Designing a binder for a phage protein from Acetobacteraceae

The target is a phage protein from Acetobacteraceae, and the sequence used here may be one domain of it.

Target sequence: MSYRTDRRRRQINAKGRPMQLMRPDKSASVTVTAYAPPPQAITLEDGVSVAPFAAQIAATDTAAASYTPARGDWLMDNGRRYTVTDAVPVYDGPALSGWSLIAKGVNNDVTSGLG

The binder is a minibinder of 85 residues.

Starting binder sequence: SEEEEEEEIEKLKEQIERIISEMQSLALEAEDKGRKENKGIVREFRRIIQLIYNRVIKSKSVEFLREKLESLKEMKELLKEMISQ

This is the structural model for those sequences.
């Protein structure tokens, strides 16, 4: 196991929290333990507020549910929805050890996600 | 053709290398001079950019490379905003 993968795995185990990863059509979902730094909204030039989001998850959570993370998935964190823009596999040698997800929330006001 | 596909692959890899170089510089600036609340997400961006690059150098798929280029462009715009705010 590479030192980067091992460190990331330890961060997930120590600092992670439950999130829901799901297809936008709701055909499949999985609860994952994910580490993600606190999101902070930024305002784009056109006035749209977005929240960049990045999460690390262990491969065991998604593999147990036969779920492969993908672009377009929803990642739900404490009532807020983030849309995955990339899901990057992380390997330890030949073995899949985890996923690094890049996502963003466009309406960082959580009222739309608490319905 | 295979020749056109190979040329497109190399062109995409060059574009991705250029954008990643720019993004690593932006990420360092964001981490150093940006808001402290963004340091965690900026560090994650740097990690993910490196993971993407490691996959790009081994790829022979035009579709994969185009997808990663678009993903990187989206991330680059966010990095720029994290510096300015």
């Amino acid at each position: 196991m590479s030192y980067r993968t091992d460190r990331r795995r330890r961060q997930i185990n120590a600092k992670g929290r439950p999130m829901q990863l799901m297809r936008p059509d709701k055909s499949a979902s999985v609860t994952v333990t994910a580490y993600a730094p606190p999101p902070q909204a930024i305002t784009l030039e056109d006035g749209v507020s977005v929240a960049p989001f990045a999460a690390q998850i262990a491969a065991t959570d998604t593999a147990a549910a036969s779920y492969t993370p993908a672009r377009g998935d929803w990642l739900m964190d404490n009532g807020r929805r983030y849309t995955v823009t990339d899901a990057v596999p992380v390997y330890d040698g030949p073995a899949l050890s985890g996923w690094s997800l890049i996502a963003k929330g466009v309406n960082n006001d959580v009222t739309s996600g608490l319905g | 053709s295979e020749e056109e596909e190979e040329e497109e692959i190399e062109k995409l890899k060059e574009q991705i290398e250029r954008i990643i170089s720019e993004m690593q510089s932006l990420a360092l600036e964001a981490e150093d001079k940006g808001r402290k609340e963004n340091k965690g997400i900026v560090r994650e961006f740097r990690r993910i950019i490196q993971l993407i690059y490691n996959r790009v150098i081994k790829s022979k798929s035009v579709e994969f490379l185009r997808e990663k280029l678009e993903s990187l462009k989206e991330m680059k715009e966010l990095l720029k905003e994290m510096i300015s705010q």

Every structure and every verdict on binding below was computed, not measured at the bench.

Step 1 combined R47E+R55E+L78I, with the starting design as the reference. On helix 2 of the binder, R47 only grazed the target's R8 and Q56, while R55 lay against the target's P89. On helix 3, L78 sat on the target's P52. Here is the predicted call for R47E+R55E+L78I: binding was up. All three edits were kept, so the reference now carried E47, E55 and I78. E47 still just grazed R8, E55 stayed on P89, and I78 reached I42 as well as P52. The likely reason is charge: the target's nearby R7 and R8 should suit an acid at 47 better than another arginine, although the three edits were never separated.

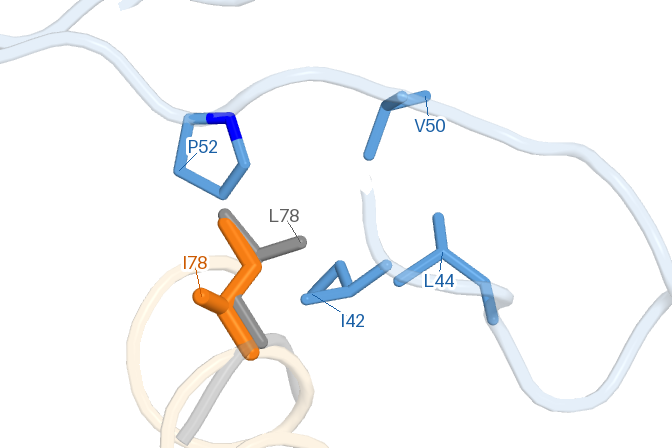
Close-up of L78I, with the old side chain in gray, the new one in orange and the target's I42, L44, V50 and P52 in blue. The close-ups each come from a single predicted structure, whose polar contacts are dashed; the text counts only contacts that most of the models share.

Step 2 combined E44Q+S71R+E77L. In the reference, E44 lay against the target's P37, A54 and Q56 and hydrogen-bonded to Q56. S71, on helix 3, hydrogen-bonded to the target's D86. E77 packed on the target's L44 but sat near E45, another acid. Set against the reference, E44Q+S71R+E77L was predicted to underperform it by a wide margin, and none of it was kept. The model could not settle on a docked arrangement, so there are no new contacts to read. Simple chemistry does not explain this result, since an arginine near D86 and a leucine near L44 both look reasonable on paper.

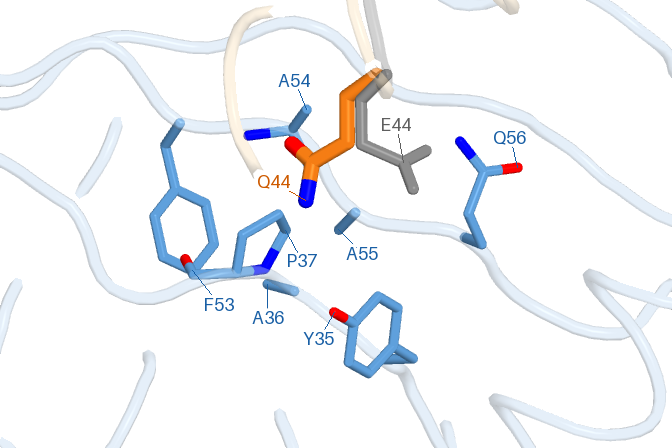
Close-up of E44Q, laid onto the earlier design's pose, with the target's Y35, P37, A54 and Q56 among the residues drawn.

Step 3 combined S71H+E74Q+I78V. S71 held its hydrogen bond to D86, the binder's E74 formed a salt bridge with the target's R71, and I78 packed on I42 and P52. Relative to the reference, S71H+E74Q+I78V made the binder a much poorer predicted binder of the target, so the reference stood. Again no trustworthy complex emerged. A plausible contributor is E74Q, because glutamine has no charge with which to pair with the target's R71.

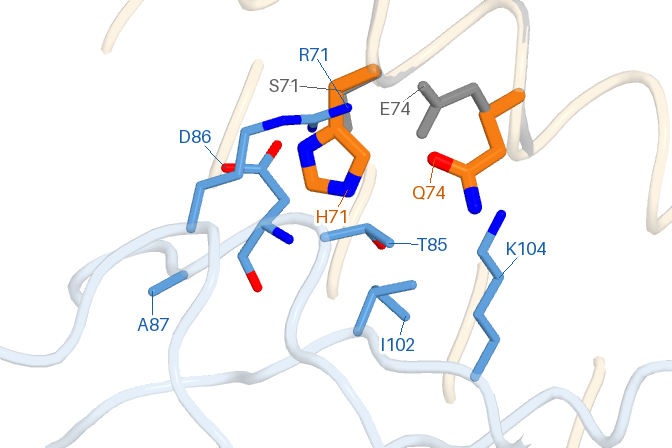
Close-up of E74Q and S71H, laid onto the earlier design's pose, with the target's R71, T85 and D86 among the residues drawn.

Step 4 combined E37M+E44D+E47M, all on helix 2. E37 packed on the target's Q40, E44 held P37, A54 and Q56, and E47 grazed R8. The predicted effect of E37M+E44D+E47M on binding, judged against the reference, was a large reduction, and the edits were dropped. The binder lost any well-defined placement. One reading is that removing two acids and shortening a third weakened its appeal to the target's basic R7 and R8.

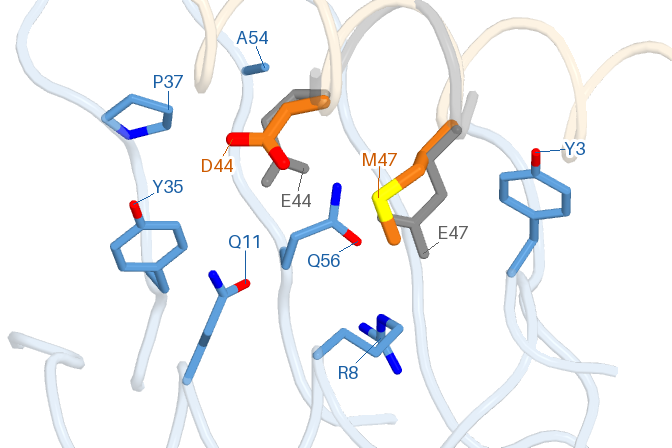
Close-up of E44D and E47M, laid onto the earlier design's pose, with the target's R8, Q11, P37, A54 and Q56 among the residues drawn.

Step 5 combined E44K+S71I+Q85E. E44 and S71 had the contacts already described. Q85, in the loop near the end of the chain, packed on the target's I42 and T43 and used its side chain to hydrogen-bond to the backbone of T43. Predicted affinity following E44K+S71I+Q85E turned out far lower, and the reference was unchanged. No reliable pose was found. Isoleucine at 71 cannot make a side-chain hydrogen bond to D86, which may be part of the cost.

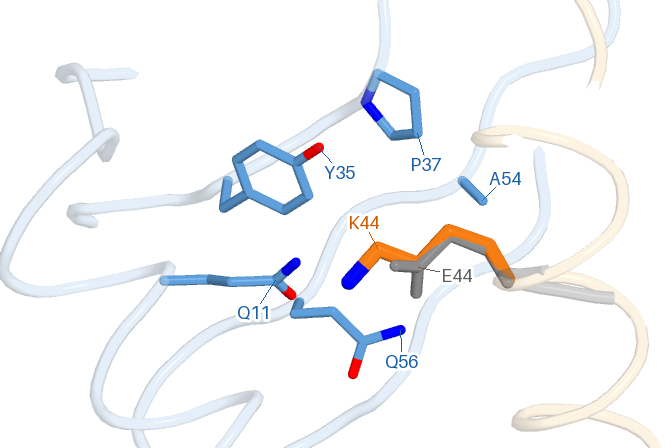
Close-up of E44K, laid onto the earlier design's pose, with the target's Q11, Y35, P37, A54 and Q56 drawn.

Step 6 combined I41M+E44D+F45Y. I41 was buried against the target's P52, F53 and A54, E44 sat beside it, and F45 packed on I102. Here is the predicted call for I41M+E44D+F45Y: binding was sharply down, and nothing was carried forward. The modelled complex was too uncertain to show where the new side chains went. Tyrosine adds a polar hydroxyl where phenylalanine met greasy I102, which may have hurt, but the three edits cannot be told apart.

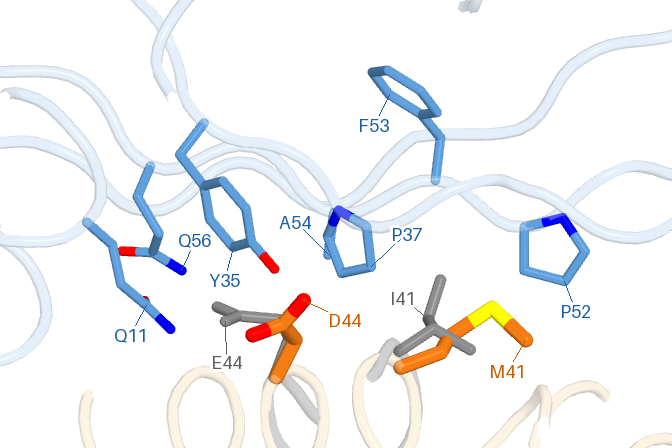
Close-up of E44D and I41M, laid onto the earlier design's pose, with the target's P37, P52, F53, A54 and Q56 among the residues drawn.

Step 7 combined I52W+E81K+M82F. I52 packed on the target's V88, E81 lay on L44 with the like-charged E45 nearby, and M82 packed on P52. Measured against the reference, I52W+E81K+M82F was predicted to fall far short, so it was set aside. No dependable interface formed. Charge alone would have favored a lysine near E45, so bulk is the likelier culprit: tryptophan is much larger than isoleucine and may not fit beside V88.

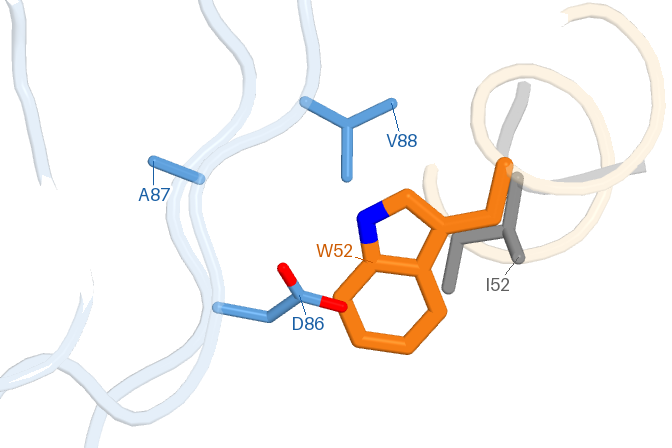
Close-up of I52W, laid onto the earlier design's pose, with the target's D86, A87 and V88 drawn.

Step 8 combined E77Q+I78K+E81K. E77 and E81 both packed on L44 while sitting near E45, and I78 covered I42 and P52. Relative to the reference, E77Q+I78K+E81K made for a far poorer predicted binder, and the reference stayed in place. The model gave no firm docking. Easing the crowd of acids around E45 evidently did not rescue the set, perhaps because I78K put a charge against the greasy I42 and P52.

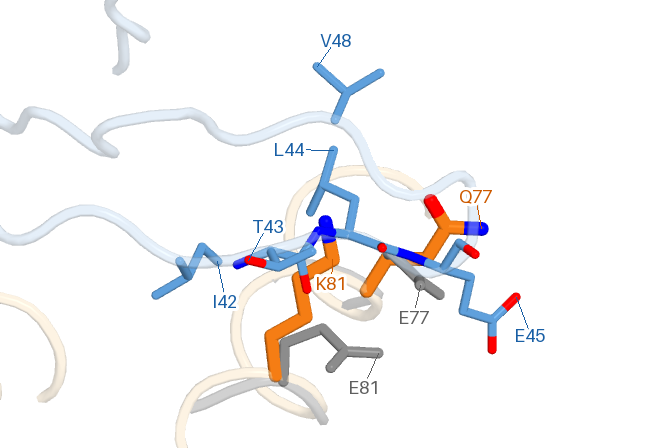
Close-up of E77Q and E81K, laid onto the earlier design's pose, with the target's I42, T43, L44, E45 and V48 drawn.

Step 9 combined E37I+I41V+Q85A. E37 packed on Q40, I41 on P52, F53 and A54, and Q85 on I42 and T43, with its hydrogen bond to the backbone of T43. The predicted effect of E37I+I41V+Q85A on binding, against the reference, was a reduction, though not a drastic one, and the edits were not kept. This time the complex could be read. I37 only brushed Q40, V41 touched P37 and P52 but lost F53 and A54, and A85 kept I42 alone. E44 gained a salt bridge with the target's R7, while L51 and E55 lost V90 and P89. Smaller side chains at 41 and 85 probably covered less of the target.

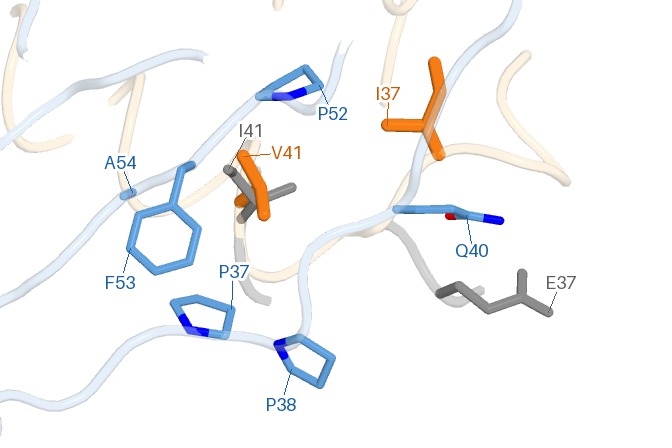
Close-up of I41V and E37I, with the target's P37, P38, Q40, P52, F53 and A54 drawn.

Step 10 combined E37K+E74D+E81D. E37 packed on Q40, the binder's E74 was paired with the target's R71, and E81 lay on L44 near E45. Predicted affinity following E37K+E74D+E81D turned out much lower, and the reference held. Yet K37 still packed on Q40, D74 kept the salt bridge, and D81 touched both I42 and L44. I78 did lose I42, but M82 gained it. These contacts do not account for so large a drop.

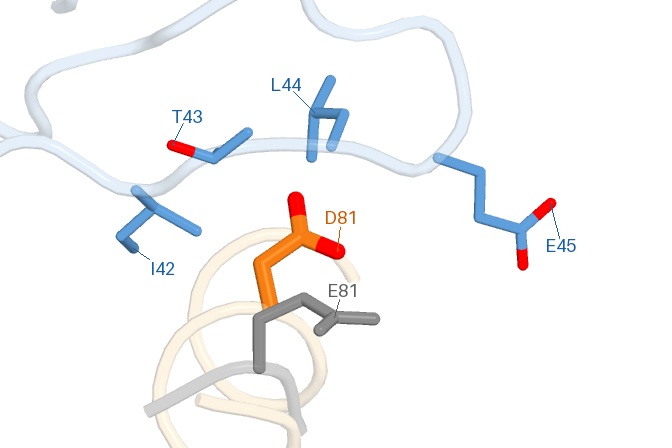
Close-up of E81D, with the target's I42, T43, L44 and E45 drawn.

Step 11 combined E37Q+E74P+I78Y, replacing side chains that had met Q40, the target's R71, and I42 with P52. Here is the predicted call for E37Q+E74P+I78Y: binding was far down, and the set was discarded. The binder docked in a different pose. Q37 packed on V90 and hydrogen-bonded to the backbone of Y91, and P74 sat on P38. Y78 packed on Y35, A36, P37, A54 and Q56, with hydrogen bonds to Q56 and the backbone of A54. More contacts at one residue did not mean a better design. Proline disfavors the middle of a helix and cannot pair with R71, which may explain the shift.

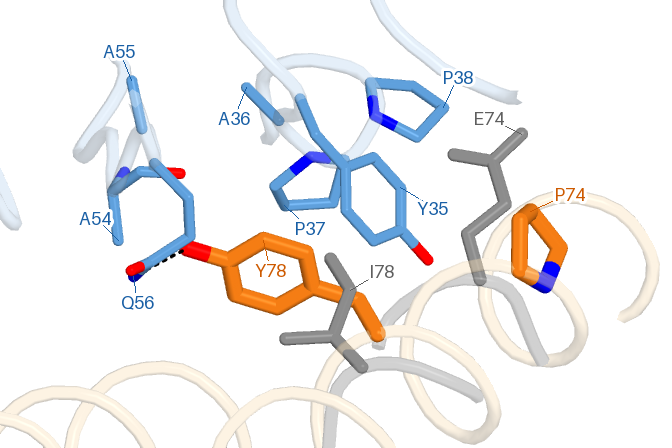
Close-up of I78Y and E74P, with the old binder laid onto the new pose and the target's Y35, P37, P38, A54 and Q56 among the residues drawn.

Step 12 combined I48H+I52V+I78M. I48 packed on the target's S100 and I102, I52 on V88, and I78 on I42 and P52. Set against the reference, I48H+I52V+I78M was predicted to outperform it, and all three edits were carried forward. H48 packed on D86, A87, V88, S100, L101 and I102 and hydrogen-bonded to D86 and S100. V52 only skimmed D86 and V88, while M78 reached P52, T85 and K104. K68 also gained a hydrogen bond to the backbone of A87. The likely gain is that histidine can both pack and hydrogen-bond where isoleucine could only pack.

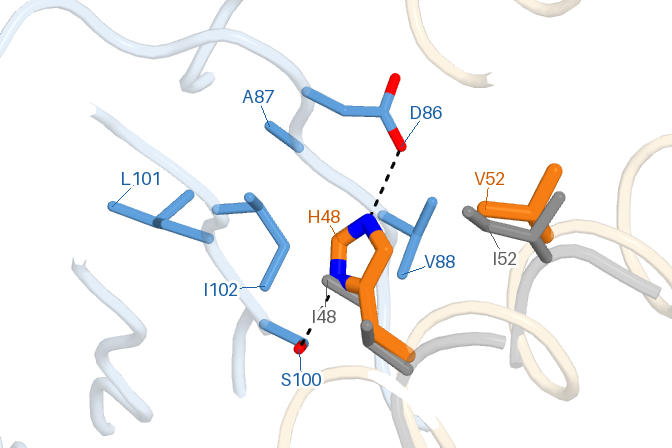
Close-up of I48H and I52V, with the target's D86, A87, V88, S100, L101 and I102 drawn.

Step 13 combined K68N+M75Q+E81W. In the new reference, K68 formed a salt bridge with D86 and a hydrogen bond to the backbone of A87, M75 packed on D86 and I102, and E81 packed on I42 and L44. Relative to this reference, K68N+M75Q+E81W made a much poorer predicted binder, and it was rejected. The pose changed: N68 and Q75 hydrogen-bonded to Q40, and W81 spread over R8, Q11, I12, K15, Y35 and Q56. Asparagine carries no charge to pair with D86, which may have loosened the original arrangement.

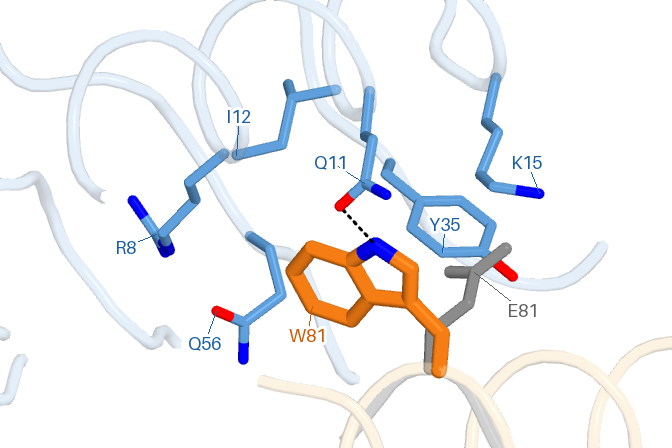
Close-up of E81W, with the old binder laid onto the new pose and the target's R8, Q11, I12, K15, Y35 and Q56 drawn.

Step 14 combined E44Q+F45W+K68E. E44 packed on P37 and A54 and hydrogen-bonded to Q56, F45 packed on P52 and I102, and K68 was paired with D86. The predicted effect of E44Q+F45W+K68E on binding, against the reference, was a severe reduction, so the reference was retained. No credible placement came back. K68E would set an acid against D86, and that repulsion is a reasonable suspect.

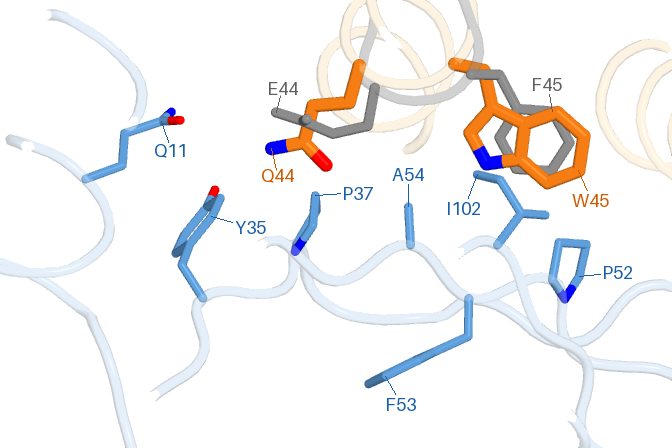
Close-up of E44Q and F45W, laid onto the earlier design's pose, with the target's P37, P52, A54, Q56 and I102 among the residues drawn.

Step 15 combined H48L+V52L+M78L, at the three positions changed in step 12. H48 held D86 and S100, V52 skimmed V88, and M78 covered P52, T85 and K104. Predicted affinity following H48L+V52L+M78L turned out far lower, and the edits were abandoned. L48 packed on V88, S100 and I102, L52 on V88, and L78 on I42 and P52. K68 also lost its hydrogen bond to the backbone of A87. Leucine cannot hydrogen-bond to D86 or S100, so lost polar contacts probably outweighed the added grease.

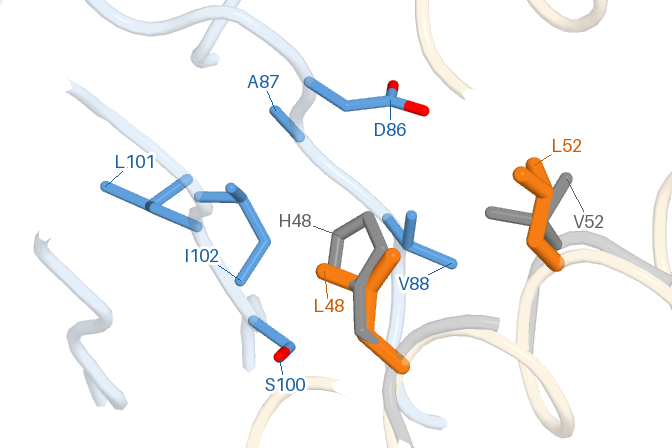
Close-up of H48L and V52L, with the target's D86, A87, V88, S100, L101 and I102 drawn.

Step 16 combined E47D+K68R+Q85F. E47 formed a salt bridge with the target's R7, K68 held D86 and the backbone of A87, and Q85 packed on I42 and hydrogen-bonded to the backbone of T43. Here is the predicted call for E47D+K68R+Q85F: binding was far down, and the reference was left as it was. D47 paired with both R4 and R7, and R68 kept the salt bridge with D86 but lost the backbone of A87. F85 barely met T43. Phenylalanine has no side-chain group to replace glutamine's hydrogen bond, a likely part of the loss.

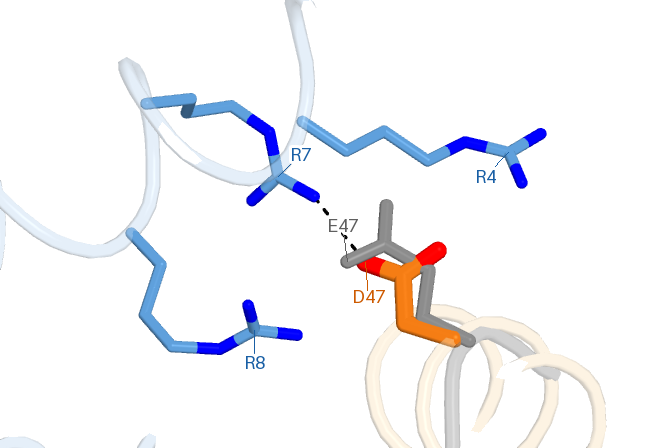
Close-up of E47D, with the target's R4, R7 and R8 drawn.

The overall best was therefore the design from step 12, which differs from the start by R47E, I48H, I52V, R55E and L78M. It was predicted to bind far better than the starting design.

Final binder sequence: SEEEEEEEIEKLKEQIERIISEMQSLALEAEDKGRKENKGIVREFREHIQLVYNEVIKSKSVEFLREKLESLKEMKEMLKEMISQ

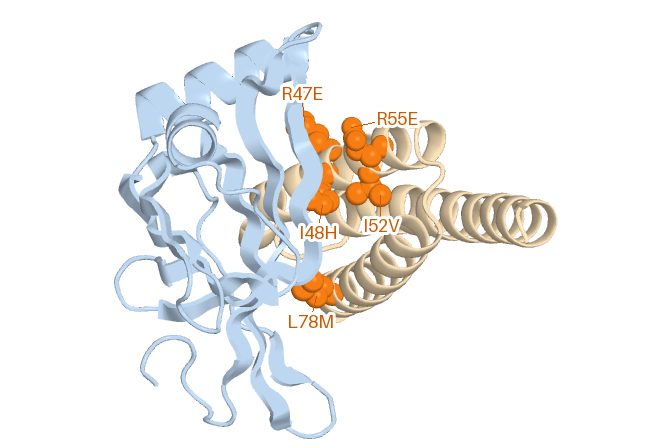
The whole final complex, with the target in pale blue, the binder in pale orange and the side chains that differ from the start as orange spheres.

What does this target want from a binder? The predictions favor a greasy core framed by well-placed charges. I41, F45, M75, M78 and M82 cover P52, I102 and their neighbors, and no replacement tried at 41, 45, 75 or 82 came through in a winning set. Position 78 is particular: isoleucine and then methionine arrived with gains, while valine, lysine, tyrosine and a return to leucine came with losses. At 48, histidine is favored for packing and hydrogen bonding together, with a small valine nearby at 52 rather than leucine or tryptophan.

Around that core, the predictions favor acids at 44, 47 and 74, facing P37 and Q56, the target's R7, and the target's R71. They favor lysine at 68 and serine at 71 around D86, and glutamine at 85 for the backbone of T43. Keeping the charge is not always enough: sets with aspartate at 44, 47 or 74, or arginine at 68, all fared far worse. Avoid an acid at 68, a proline at 74 and bulky aromatics at 52 or 81. Because edits always came in threes, these are leanings about positions, not verdicts on single residues.